# Substitutions in a minibinder against a DUF4864 domain-containing protein

The target is a DUF4864 domain-containing protein from Granulosicoccus antarcticus.

Target sequence: MANSTQLWLAIPTITGLARFLLKTATGNTLALLIVLASTMAYSQTSLASSRIIEPNENFTPQQVVQIVVDSLKHNDADNDAGIATVFRFASPANKISTGPLNRFRAMIKKGFPDMLNHSNARYEAMKVSGNTAIQAVWLMTHSGKEIGYAFQLSKQSGGQNANMWLTDRVIPLGIGKESGLRI

Starting binder sequence: MSRDKVDSEDLFEVFDIIEKLSKKIDNGEEVTDDEIEELARAYAKVRGEEDSEEALEKYRRKFRKLIKRLESERKRGKKFAGFTYLGFLL

A model of the two together, with the target as the first chain:
Amino acid sequence: MANSTQLWLAIPTITGLARFLLKTATGNTLALLIVLASTMAYSQTSLASSRIIEPNENFTPQQVVQIVVDSLKHNDADNDAGIATVFRFASPANKISTGPLNRFRAMIKKGFPDMLNHSNARYEAMKVSGNTAIQAVWLMTHSGKEIGYAFQLSKQSGGQNANMWLTDRVIPLGIGKESGLRI
Amino acid sequence: MSRDKVDSEDLFEVFDIIEKLSKKIDNGEEVTDDEIEELARAYAKVRGEEDSEEALEKYRRKFRKLIKRLESERKRGKKFAGFTYLGFLL
């Protein structure tokens, strides 16, 4: 509880700098430095205590796709935490095929790089049939192209994941025809 | 001239074929040329390209290459190569 906060709060180097700047700057400058330091400390604490998003039975299949797509959008290549979230939402059958996580990371980066850090997502209406759901999602890449991906999910019938919607497959739909008309 | 949109029934067909083929590969059964043709035509339909022989030939070639690779990996003892690997050529 306190040790990482104490190390973070032990920004006495930064605090010492703030005192130095106070001698040479107006109060508005000091207030800005205090706000920035507090924001950094809050952000660091929030990152250190960030809750891992786990699948559960209360997520709708639409929410699962949104979590997966958002996780890929915000993936940090230094730790691939977004890809790890996607893998946690993969069904047992999917994990058997694509796992372990390091293999899954490689598959995403080599085969589906345009899903990572995309700029925007457009969701088609999801179709649910029994315990299966499908949804096409169009991701805007930073190159300005829109690339489609179709998600298939299933509601798990048993085991630790009973009644949870998990991702079974994602297939590429290719570059959108509208993307070829522009720019 | 609406935005790109896919027909959900066409998409279900593609996923159903992929599931069947994945099970065949997992079981050590060979995927036939007719089954590859079925997959290529279903995928072309999702793309709105079912009337383009050029697109169909491209998809036949791509899916054949992929499926033969998965069959080869399965024969080499890679347990997971056939079951859901088609689903991850996504």

All structures and binding outcomes here are computational predictions, not assay results.

## R3Y and Y43W

Under R3Y and Y43W, predicted affinity falls below that of the template (the best design so far, here the starting binder). Binder loop residue Tyr3 gains contacts with target Trp138, Leu173 and Lys177. In helix 2, Trp43 packs against target Ile171 and Leu173 but lacks Tyr43's hydrogen bond to the Pro172 backbone. Losing that bond, along with some of binder Asp4's packing, may outweigh the gains.

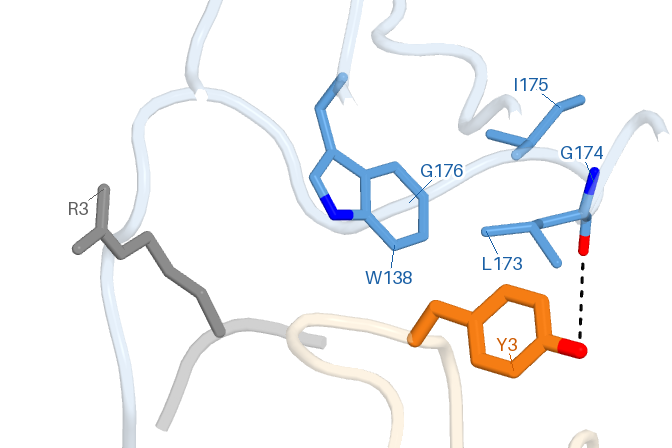
R3Y near target Trp138 and Leu173, with the old side chain gray, the new one orange and target residues blue. Here and below, any dashes link polar atoms that lie close in one sampled model; the text goes by what most predictions agree on, which may be fewer bonds.

## L11E and R47K

Predicted affinity for the L11E/R47K mutant drops sharply, and its placement on the target is unreliable. In the template, Leu11 of helix 1 rests on target Ile134 and Ala150, while Arg47 of helix 2 hydrogen-bonds to Leu173 and Lys177. A charge against a nonpolar patch is probably costly, though the shorter lysine could also contribute.

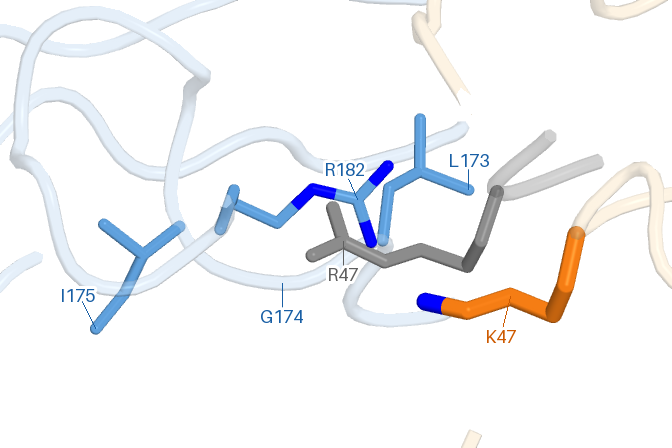
R47K near target Leu173, Gly174 and Ile175.

## E19Q and G87N

The E19Q/G87N mutant roughly keeps the template's modelled binding strength. Gln19 in helix 1 gives up the salt bridge to target Arg169, and loop residue Asn87 only grazes target Phe112. The salt bridge appears dispensable.

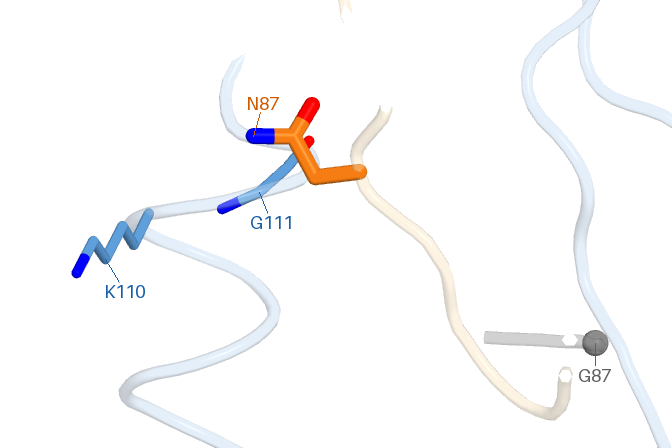
G87N near target Lys110 and Gly111.

## D4N and V46S

D4N with V46S is predicted to be unfavorable. Loop residue Asn4 replaces a like-charge approach to target Glu146 with a hydrogen bond, but loses its bond to the Lys177 backbone. In helix 2, Ser46 loses valine's light touch on target Leu173, and neighboring Arg47 also disengages from it. Reduced coverage of this leucine may explain the decline.

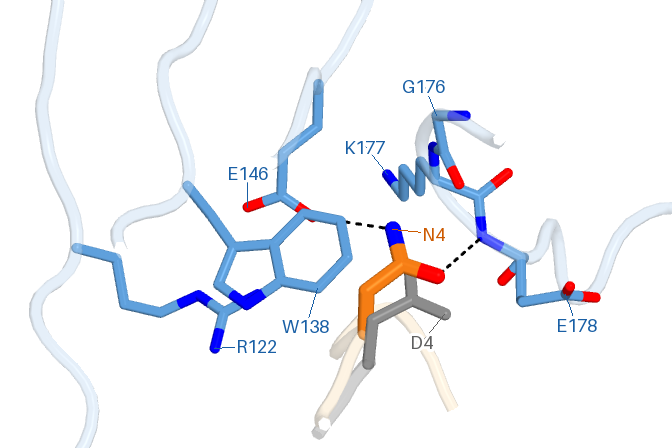
D4N near target Arg122, Trp138 and Glu146.

## D4E and G87N

With D4E and G87N, computed binding is essentially unaffected. Binder Glu4 retains hydrogen bonds to target Arg122 and Lys177 and no longer sits close to Glu146. Asn87 now contacts target Gly111 and Phe112, without evident benefit.

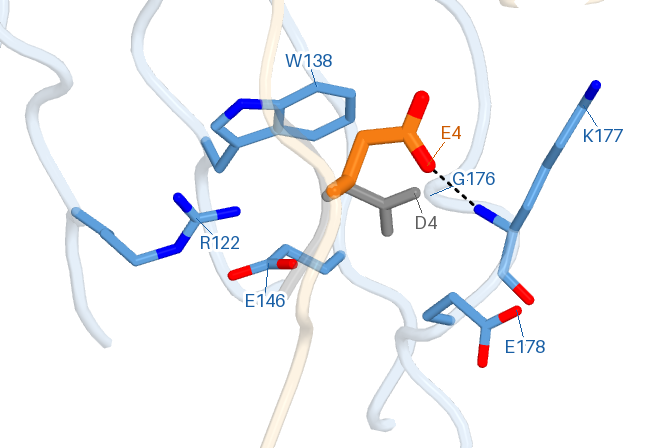
D4E near target Arg122, Glu146 and Lys177.

## T84S and L90W

Under T84S and L90W, predicted affinity holds steady. In the binder's C-terminal loop, Ser84 loses threonine's hydrogen bond to target Ser97, while Trp90 lies against Pro172 as leucine did. Neither that bond nor extra terminal bulk seems to matter much.

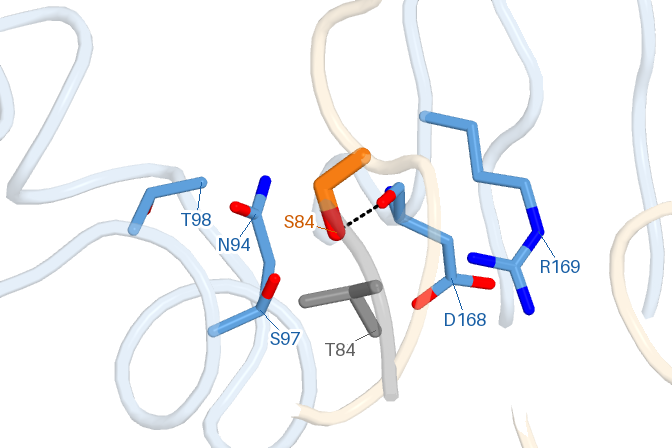
T84S near target Ser97 and Thr98.

## F15L and F80V

Predicted affinity for the F15L/F80V mutant goes down. In helix 1, Leu15 keeps phenylalanine's contacts with target Ile134, Gln152 and Ile171 but misses Ala150, Phe151 and Arg169. Binder loop position 80 loses only marginal contacts, so poorer coverage of the target's strands by leucine is the likelier cause.

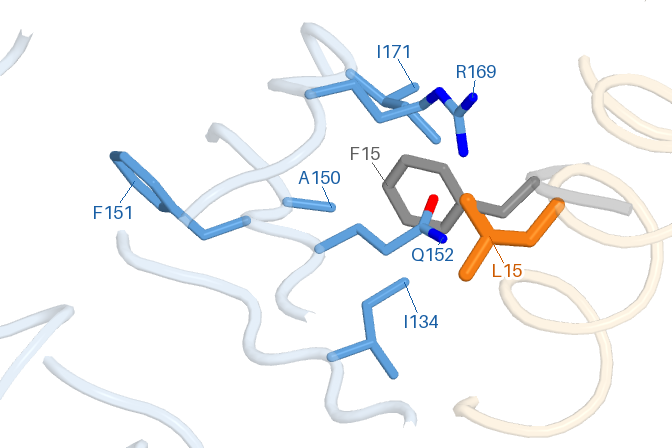
F15L near target Ile134, Ala150, Gln152 and Ile171.

## L89A and L90Y

The L89A/L90Y mutant binds about as strongly as the template in the model. Binder position 89 has no stable contact before or after, and Tyr90 leaves target Pro172 to brush Lys110. The last two residues apparently contribute little.

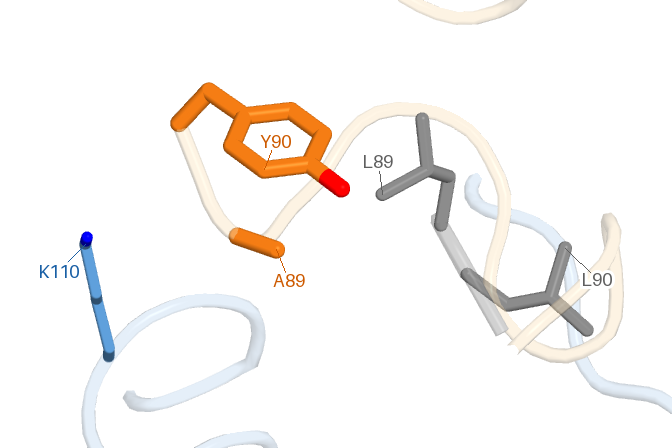
L90Y and L89A near target Lys110.

## T84G and Y85W

T84G with Y85W is predicted to be favorable, and this mutant becomes the template. Binder Tyr85 had no consistent contact, whereas Trp85 nestles among target Val86, Thr98, Phe104, Met107, Ile108, Phe112, Met115 and Val170. Gly84 trades threonine's bond to target Ser97 for backbone hydrogen bonds to Ser97 and Val170. At the other end, binder Arg3 gains bonds to target Leu173 and Lys177.

Burying a large ring in this mostly hydrophobic pocket plausibly drives the gain, with glycine's flexibility perhaps letting the loop settle. Neither substitution is tested alone.

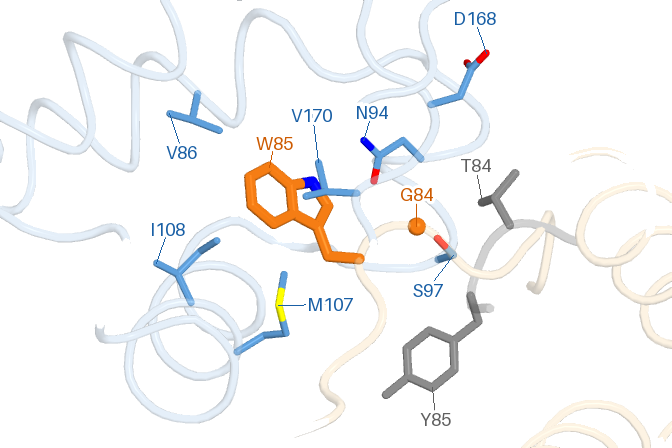
Y85W and T84G near target Val86, Ser97, Met107, Ile108 and Val170.

## L11F and E19D

With L11F and E19D, computed binding suffers. In helix 1, Phe11 adds target Ala136 and Leu173 to leucine's contacts, and Asp19 keeps the Arg169 salt bridge while bonding to Gln152. However, binder Arg3 and Asp4 lose hydrogen bonds to target Leu173, Lys177 and Arg122. The bulkier ring may displace the N-terminal loop.

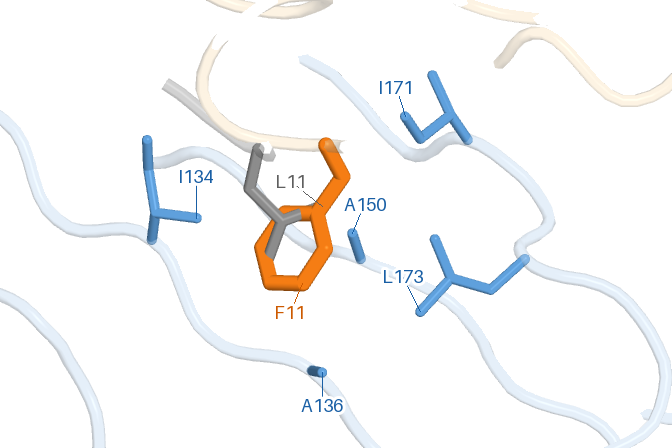
L11F near target Ile134, Ala136, Ala150 and Leu173.

## F83D and L86I

Under F83D and L86I, predicted affinity declines. Binder Asp83 exchanges a backbone hydrogen bond to target Arg169 for a salt bridge. Ile86 shifts onto Arg169, losing leucine's backbone pairing with target Val170 and packing against Ile171. Its β-branched side chain may fit poorly beside this strand, though binder Arg3 and Val6 also lose contacts.

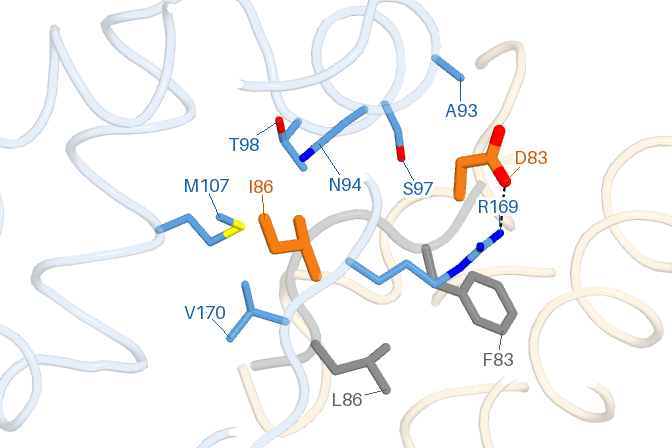
L86I and F83D near target Arg169 and Val170.

## F12W and I18Q

Predicted affinity for the F12W/I18Q mutant goes up, and both helix 1 substitutions join the template. Trp12 keeps phenylalanine's contacts with target Lys127, Ser129 and Ile134 and also reaches Thr132. Gln18 lies against target Arg169 as isoleucine did, while binder Phe83 loses its bond to that arginine. A broader ring and a polar neighbor for the arginine could each help, but the contacts change too little to settle the cause.

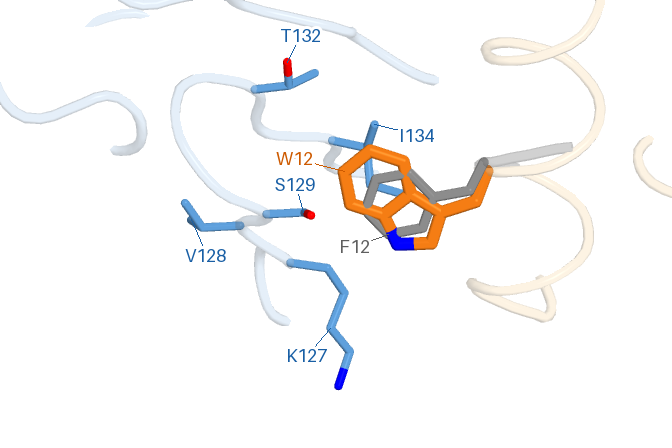
F12W near target Lys127, Ser129, Thr132 and Ile134.

## F80G and A81L

The F80G/A81L mutant retains about the template's predicted strength. Binder loop position 80 remains peripheral, and Leu81 loses alanine's packing against target Ala93 and Ile96. A new hydrogen bond from binder Lys78 to the Ile96 backbone may compensate.

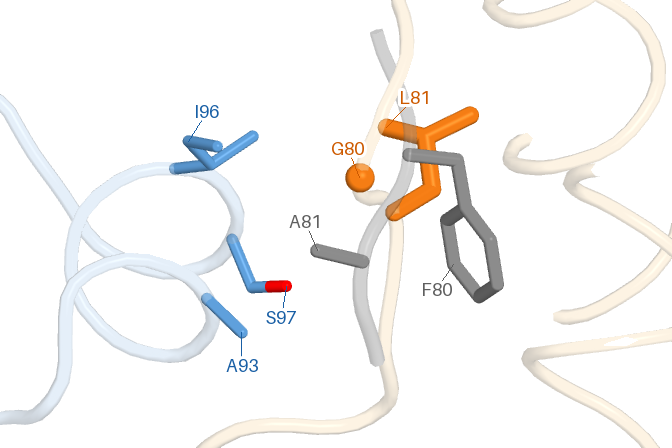
A81L and F80G near target Ala93, Ile96 and Ser97.

## K5H and G82S

K5H with G82S has no appreciable predicted effect. Binder loop residue His5, like lysine, only skims target Glu124 and Trp138. Ser82 preserves glycine's backbone bond to target Ser97 and adds contact with Ala93, while binder Ala81 loses Ile96, an apparently even exchange.

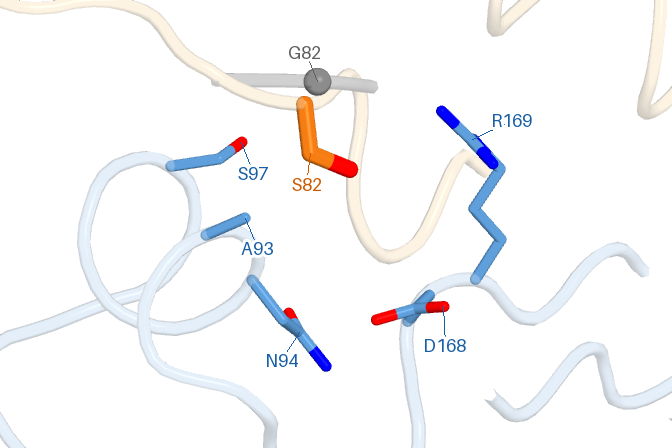
G82S near target Ala93 and Ser97.

## K5H and F80G

With K5H and F80G, computed binding stays about the same. Both binder positions remain at the interface's edge. Binder Ala81 releases target Ala93 and Ile96 as Lys78 engages Ile96, again suggesting that this stretch can rearrange at little cost.

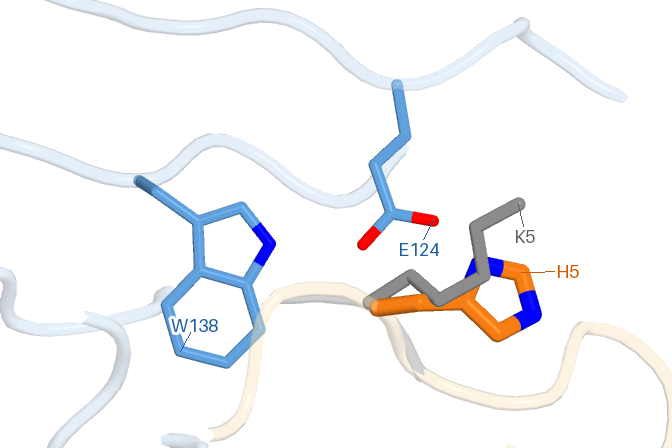
K5H near target Glu124 and Trp138.

## Final design and target preferences

The best design carries F12W, I18Q, T84G and Y85W, and is predicted to bind better than the starting binder, with a confidently modelled interface.

Final binder sequence: MSRDKVDSEDLWEVFDIQEKLSKKIDNGEEVTDDEIEELARAYAKVRGEEDSEEALEKYRRKFRKLIKRLESERKRGKKFAGFGWLGFLL

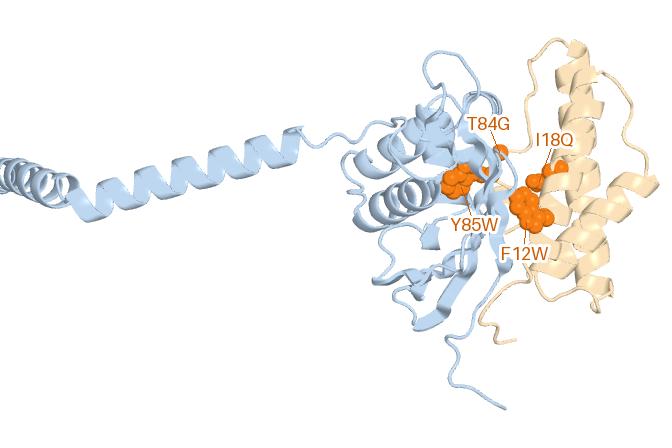
The final complex, with the target pale blue, the binder pale orange and side chains that differ from the start as orange spheres.

The predictions favor hydrophobic coverage of two target sites. The pocket around Phe104, Met107 and Ile108 suits binder Trp85, flanked by Gly84 and Leu86, whose backbones pair with target Val170. The strand surface around target Ile134, Ala150 and Ile171 suits leucine at binder position 11 and large aromatics at 12 and 15, with Gln18 alongside. Binder Arg3, Tyr43, Val46 and Arg47 hold target Pro172 and Leu173 through hydrogen bonds and packing.

Although every substitution is tested in a pair, the predictions argue against charge or extra bulk at binder position 11, a smaller side chain at 15, isoleucine at 86, and disturbing the contacts around target Leu173. Binder positions 5, 80–82, 87, 89 and 90 tolerate the changes tried, and salt bridges to target Arg169 show no clear predicted benefit.